# Shaping a minibinder against a Bacteroidaceae thioredoxin

The starting design is a 90-residue helical minibinder that lays its fifth helix across a thioredoxin from Bacteroidaceae, with its second helix supporting one edge of the contact.

Target sequence: MKKTITCILLTAGLTGYLSAQTPVQDKSDKNSGKVIRMDKQMFLDNIFDYTSGSTNWKYKGEKPAVIDFYATWCGPCRMVAPLLKSLAKEYKDRIAFYKVDTDKQKELSAVMGIQSLPTIIFIPKTGQPQIIIGAANKATFRKAIEEVLLKE

Starting binder sequence: ELRNIFGFSDEELKFAEKFPKSVLERIEQYAKILKELAKKVDEKEAKKVLEDLRKLLSKYGDAGNAFLFMMFIKYQQMAQKAKKKRKKKQ

The predicted pose of the binder on its target:
């Protein structure tokens, strides 16, 4: 908190309380080990700001990420969800797991080129994301995590 | 039409509705060029086309920038398919 306050610069003569409020962000990893529901703004803030005008993919997060694009009517998606929930616990503190409801996040899904469900995106700290489309078993997802996200 | 050139879904085409018709025509011409460059896997020329497209779309703020990224993703998908087909044949 002190470092965050110190970094806030106001040009209006020390009336610095106008923008001192930050949104309540959970600084702890209490969301570690869970698959977190992601909306557009969370994606822009934590993954990649596709509204920036950049087409150079540069992942913003500190940990590799897995994003499950799904829909509630999608049978294969429901088969994958518990596998990813289990993997989120297994990789607690090392990998961030997210899920995106494509019916609620149509812009994000369209911009990311999601055409089939489920689509699971594996985002390394550096380099290009990799994807798995469709249902797969837990061992397949673990292999992708180990080889794409953790091999460095 | 972008649907025929790039395989845009109805949801993706809704984002294009924000642009004037003259801008959409320019976007369609760039899409045709990007499609051909993806088949050739000509990433150097594709970067130049995407930069021109970025300049055009940046005038429309966040919506333009989001559309630019969507077109980039479509290009990448087509280029990856082209790379796979080349490796199988060769």
């Amino acid at each position: 908190m002190k470092k965050t306050i110190t970094c806030i610069l106001l040009t209006a003569g020390l009336t610095g309380y106008l923008s001192a409020q930050t949104p309540v962000q959970d600084k702890s990893d209490k969301n570690s080990g869970k698959v977190i529901r992601m909306d557009k703004q969370m994606f822009l803030d934590n993954i990649f700001d596709y509204t920036s005008g950049s087409t150079n993919w540069k992942y913003k997060g500190e940990k590799p990420a897995v994003i499950d694009f799904y829909a509630t009517w999608c049978g294969p998606c429901r088969m994958v969800a518990p596998l990813l929930k289990s993997l989120a616990k297994e990789y607690k503190d090392r990998i961030a797991f997210y899920k995106v409801d494509t019916d609620k996040q149509k812009e994000l899904s369209a911009v990311m080129g999601i055409q089939s469900l489920p689509t699971i995106i594996f985002i390394p700290k550096t380099g290009q994301p990799q994807i798995i489309i469709g249902a797969a078993n837990k061992a397949t997802f673990r292999k992708a995590i180990e080889e794409v996200l953790l091999k460095e | 039409e972008l649907r025929n050139i790039f395989g845009f879904s109805d949801e993706e085409l809704k984002f294009a509705e924000k642009f004037p018709k003259s801008v959409l025509e320019r976007i369609e011409q760039y899409a045709k060029i990007l499609k051909e460059l993806a088949k050739k896997v000509d990433e150097k020329e594709a970067k130049k086309v995407l930069e021109d497209l970025r300049k055009l779309l940046s005038k429309y703020g966040d919506a333009g920038n989001a559309f630019l990224f969507m077109m980039f993703i479509k290009y990448q998908q087509m280029a990856q398919k082209a790379k796979k087909k080349r490796k199988k044949k060769q």

All structures and outcomes here are computed rather than measured, with each change judged by how a predicted interface responds.

The binder meets two parts of the target: a loop running from F48 to W57, and a helix carrying E107, A110 and V111, followed by G113 and Q115. Along binder helix 5, D62 rests against target T51, while N65 touches T51 and G53 and hydrogen bonds to the T51 backbone. Binder A66 lies against target Y50, and binder L68 and F72 both meet target T55.

Binder F69 bridges the two regions, contacting F48, Y50, W57 and V111. Binder M70 covers A110 and V111, and binder Q77 hydrogen bonds to the backbone of G113. From helix 2, E12 reaches target A110, and F15 lies against E107 and A110. Each variant is built on the best design so far, called the current lead, and is compared with it.

## The target helix and the flanks of the site

The M70A+K74E variant sends predicted affinity sharply down. It cannot be placed on the target with confidence, so only the old contacts are available for interpretation. Alanine removes most of the nonpolar side chain that covered target A110 and V111, while glutamate reverses the charge of a helix 5 residue that only grazed target Q115. Lost hydrophobic contact is a plausible cause, but the two effects cannot be separated. Neither change is kept.

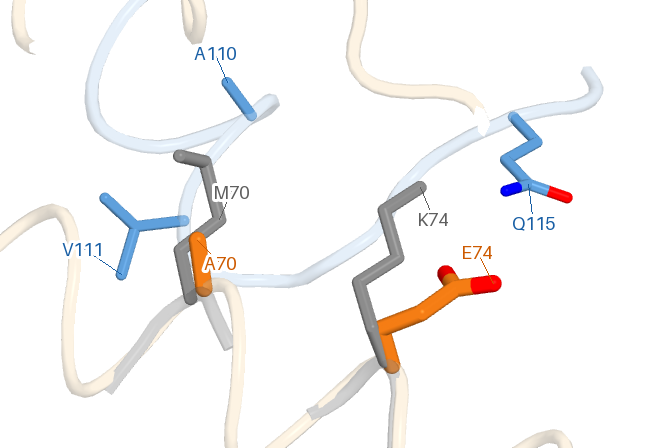
M70A+K74E is laid onto the earlier design's pose, with old side chains in gray, new ones in orange and target A110, V111 and Q115 in blue. Dashes in these pictures mark polar contacts in a single prediction; the text follows the consensus of the predictions, so the two can differ.

Versus the current lead, E12Q is predicted to bind about equally well. In binder helix 2, the glutamine keeps the contact with target A110 and adds a hydrogen bond to its backbone, which an amide can donate and a charged carboxylate cannot. Binder M70 meanwhile loses touch with A110, so the gain and loss may cancel. The starting design remains the lead.

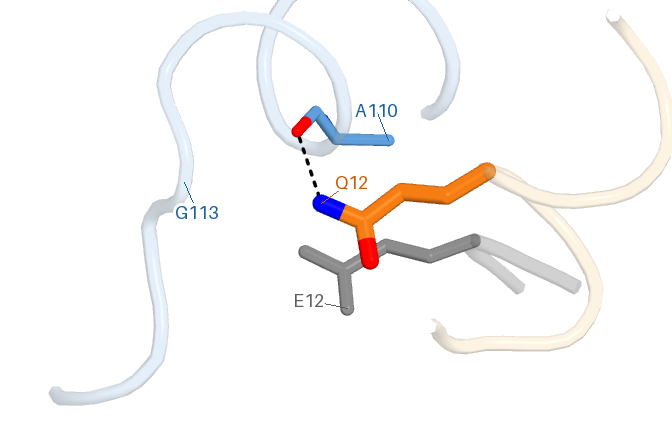
E12Q is shown with target A110 and G113.

D62L+Q77R, when placed in the current lead, shifts predicted binding strongly for the worse. No reliable bound arrangement emerges. Leucine replaces the small acidic residue beside target T51, and a long, positively charged arginine replaces the glutamine that bonded to the G113 backbone. Either could disturb its end of the helix 5 contact, and both are discarded.

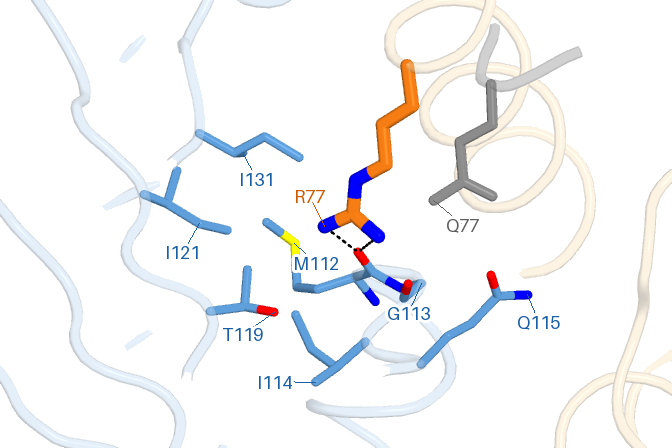
Q77R is shown with target M112, G113, I114, Q115, T119, I121 and I131.

The R54L+Q77H form of the binder is expected to grip the target far less tightly. It too lacks a dependable pose. Binder R54, in helix 4, only brushed target G53, whereas Q77 made a defined hydrogen bond to G113 that the shorter, stiffer histidine may be unable to reproduce. This variant and the previous one both replace Q77, which casts suspicion on that position, although each carries a second change. The lead is unchanged.

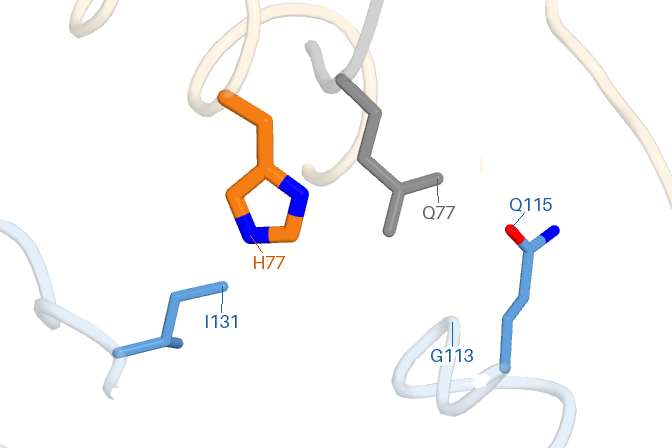
Q77H is shown with target G113, Q115 and I131.

## The middle of helix 5 and its surroundings

Looking at F69Y, the computed binding verdict is favorable. The tyrosine keeps the contacts with target F48, Y50 and V111 and trades W57 for T55, while binder E12 slips away from A110. Tyrosine preserves a flat ring for this aromatic patch and adds a polar tip, which may suit a loop lined with serine and threonine. No new hydrogen bond is evident, so the benefit may come from how the ring sits. F69Y is carried forward in the new lead.

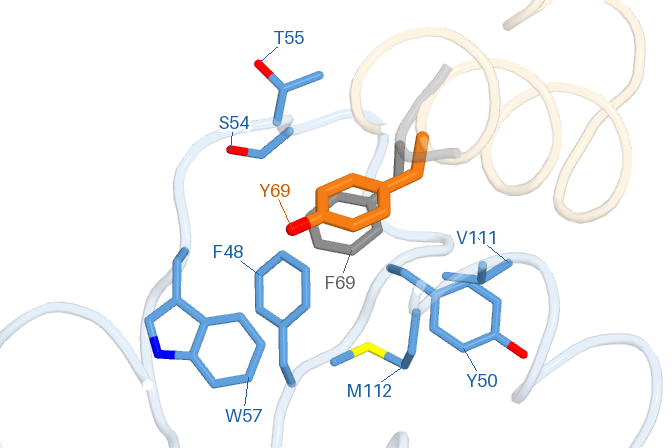
F69Y is shown with target F48, Y50, S54, T55, W57, V111 and M112.

With E11D, predicted affinity stays about flat. Binder E11, in helix 2, lies against target K106 in the current lead. The shorter aspartate keeps that contact and forms a salt bridge, and binder E12 returns to A110. Ion pairs at the edge of an interface compete with water and often contribute little, which may be the case here. The change is not adopted.

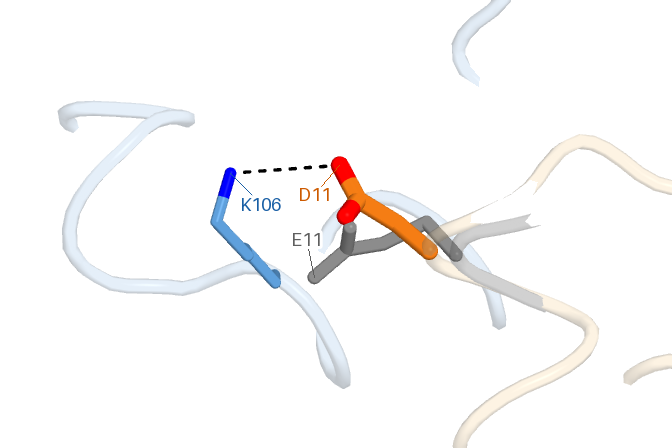
E11D is shown with target K106.

Versus the current lead, L68T is predicted to bind worse. Leucine reaches from helix 5 to target T55, but threonine makes no lasting contact with the target, and a new contact between binder F15 and target V111 does not make up the difference. Threonine is shorter, more polar and less favorable in a helix, so both reach and helix stability may suffer. L68 stays.

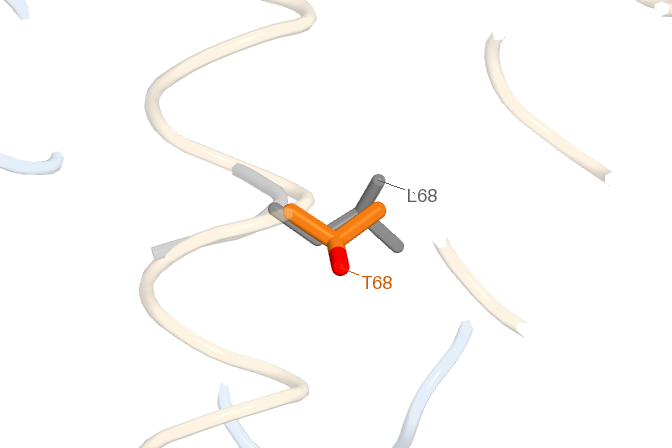
L68T is shown with the old binder laid onto the new pose and no target residue close enough to be drawn.

M70L, when placed in the current lead, leaves modelled binding about where it was. Leucine still contacts target A110 but gives up V111, while binder E12 regains A110. A sizable nonpolar side chain appears sufficient here even without the full reach of methionine. That fits the idea that alanine was too small in M70A+K74E, without proving it. The lead retains M70.

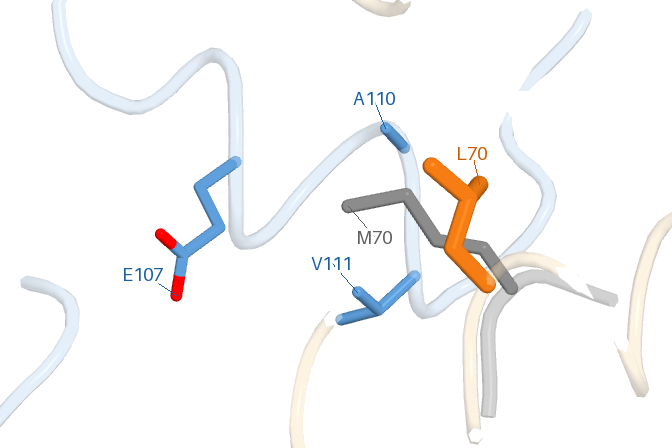
M70L is shown with target E107, A110 and V111.

The D62Q form of the binder is expected to grip the target about as tightly as the lead. Glutamine rests against target T51 as aspartate did, despite being longer and uncharged. The contact therefore seems not to depend on a negative charge, and D62 is left in place.

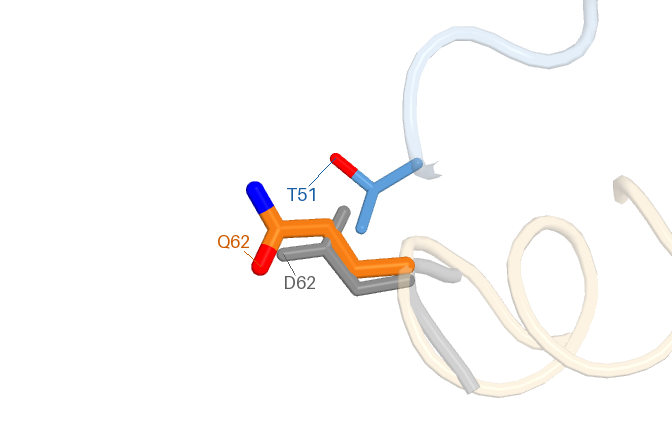
D62Q is shown with target T51.

Looking at Y69I, the computed binding verdict is strongly unfavorable. Isoleucine still touches target F48, Y50 and V111 but loses T55, and binder F15 picks up A110. The size of the penalty suggests that hydrophobicity alone is insufficient. Both phenylalanine and tyrosine offer a broad ring and reach farther along the loop, to W57 or T55, which the compact, branched isoleucine does not. Y69 is retained.

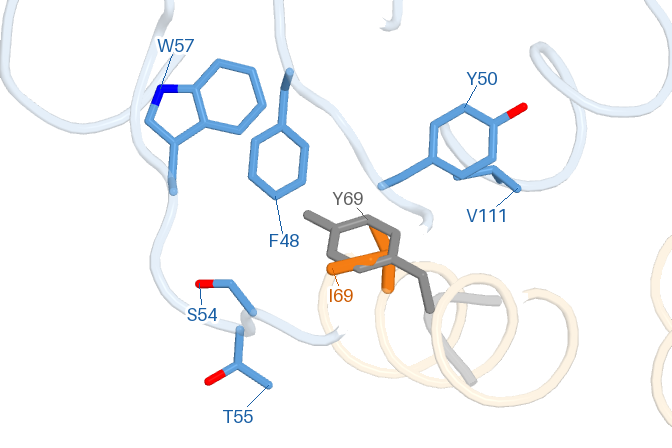
Y69I is shown with target F48, Y50, S54, T55, W57 and V111.

## The start of helix 5 and the helix 2 edge

With A63D, predicted affinity goes up. The alanine had no consistent contact with the target, and the aspartate's only notable neighbor there is E107, whose like charge should repel it. The contacts do not explain this result. Aspartate near the start of a helix can stabilize it, but that is only a possibility here. A63D joins F69Y in the current lead.

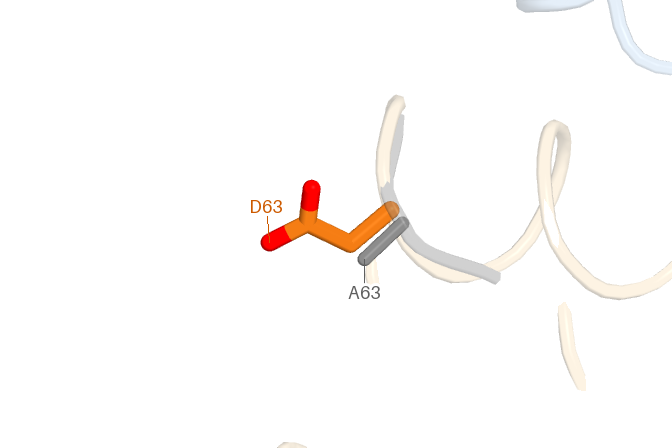
A63D is shown with no target residue close enough to be drawn.

Versus the current lead, D62P is predicted to bind about equally well. Proline keeps the contact with target T51, and binder N65 gains one with S52. Proline is often tolerated in the first turn of a helix, where its missing backbone NH matters little. Position 62 thus accepts quite different side chains, hinting that Q77R was the more damaging half of D62L+Q77R, though leucine is not tested alone. The lead keeps D62.

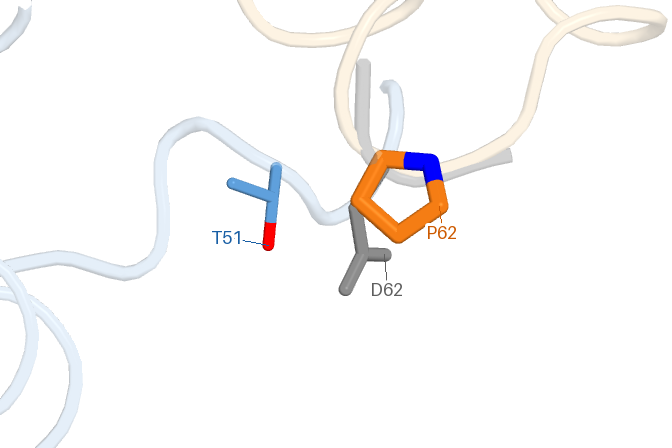
D62P is shown with target T51.

E12Q, when placed in a lead that now contains F69Y and A63D, shifts predicted binding unfavorably. Glutamate only skims target A110 in this background, while glutamine again lies against it and bonds to its backbone. This time the binder shifts on the target. Binder F15 gains V111 but loses K106, M70 loses A110, and Q77 loses a hydrogen bond that it makes to Q115 in this lead.

The local gain seems to cost more elsewhere, and E12 is kept. A change that is neutral in one background need not stay neutral in another.

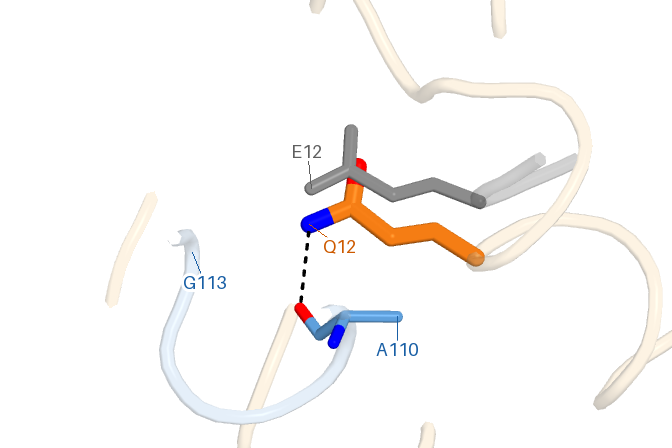
E12Q is shown with target A110 and G113, with the old binder laid onto the new pose.

## The loop-facing surface and positions outside the contact

The N65F+Y69R form of the binder is expected to grip the target far less tightly. The prediction settles on no trustworthy pose. Phenylalanine cannot make the side-chain hydrogen bond that asparagine offers the target T51 backbone, and it adds bulk beside G53. Arginine brings a flexible, charged group to the largely nonpolar patch of F48, Y50 and V111. Either change could account for the loss, and neither is carried forward.

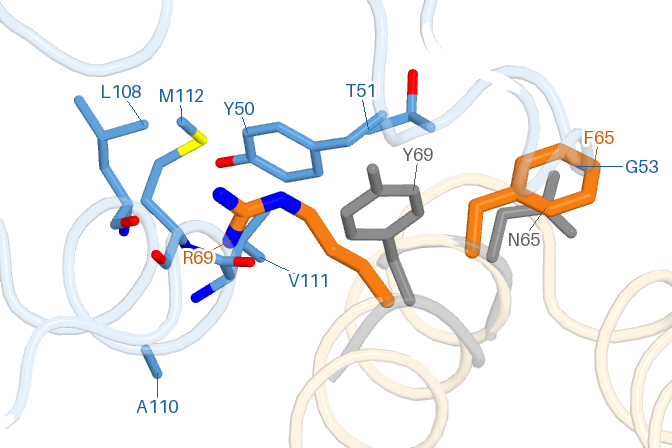
N65F+Y69R is laid onto the earlier design's pose, with target Y50, T51, G53, L108, A110, V111 and M112.

Looking at E43V, the computed binding verdict is neutral. This helix 4 position makes no sustained contact with the target as either glutamate or valine, which probably explains why removing its charge has so little effect. The lead stays as it is.

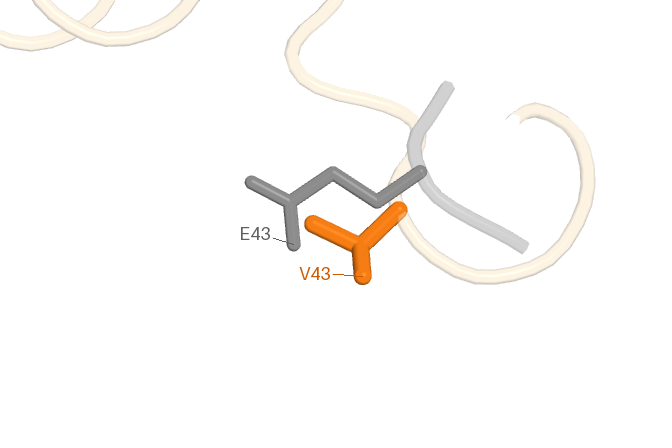
E43V is shown with no target residue close enough to be drawn.

With Q29K+F72V, predicted affinity goes up. Position 29, in binder helix 3, stays clear of the target before and after. At position 72 in helix 5, valine keeps the contact with target T55 using a much smaller side chain. Less bulk may let the helix settle against the loop, or the lysine may act indirectly, but the contacts do not show which change is responsible. Both are carried forward.

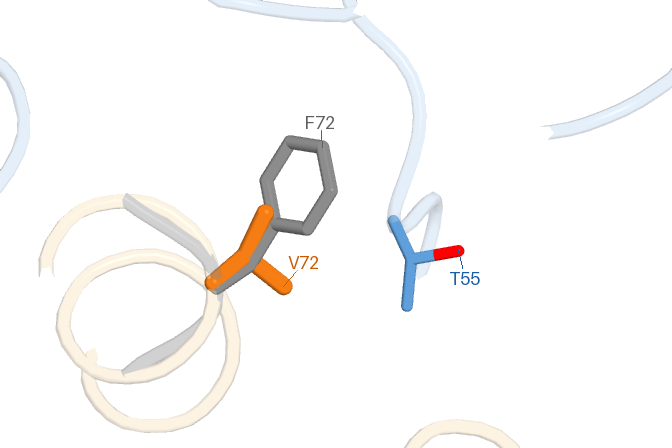
F72V is shown with target T55, with the old binder laid onto the new pose.

## What the target asks of a binder

The best design overall carries Q29K+A63D+F69Y+F72V. It is predicted to bind far better than the starting design, and its interface is modelled with confidence.

Final binder sequence: ELRNIFGFSDEELKFAEKFPKSVLERIEKYAKILKELAKKVDEKEAKKVLEDLRKLLSKYGDDGNAFLYMMVIKYQQMAQKAKKKRKKKQ

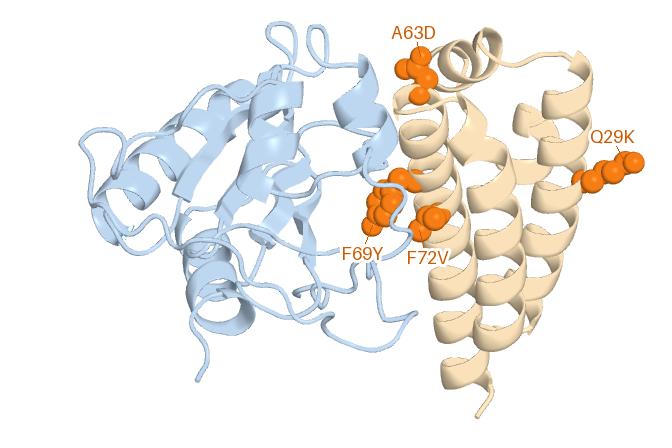
The whole final complex shows the target in pale blue, the binder in pale orange and the side chains that differ from the start as orange spheres.

The predictions favor an interface carried by binder helix 5, with an aromatic ring at position 69. Tyrosine is the best residue tried there, and in the final design it lies against target F48, Y50 and T55. Beside it, they favor the reach of leucine at 68 toward T55 and a substantial nonpolar residue, methionine or leucine, at 70 against the target helix. Valine suffices at 72, where it is favored together with lysine at 29.

Binder N65 and Q77 hydrogen bond to the target backbone at T51 and G113. Both amides look worth preserving, although the evidence comes only from paired changes. Position 62 accepts aspartate, glutamine or proline, and aspartate is favored at 63 for reasons the contacts leave open. Helix 2 supports the edge, with E11 against target K106 and F15 against K106 and E107.

The predictions weigh against trading the ring at 69 for a branched aliphatic side chain, putting a short polar residue at 68, or stripping position 70 to alanine while reversing the charge at 74. They also give no reason to pursue extra polar bonds at the helix 2 edge, where a new salt bridge brings no gain and a new hydrogen bond can come at the expense of neighboring contacts.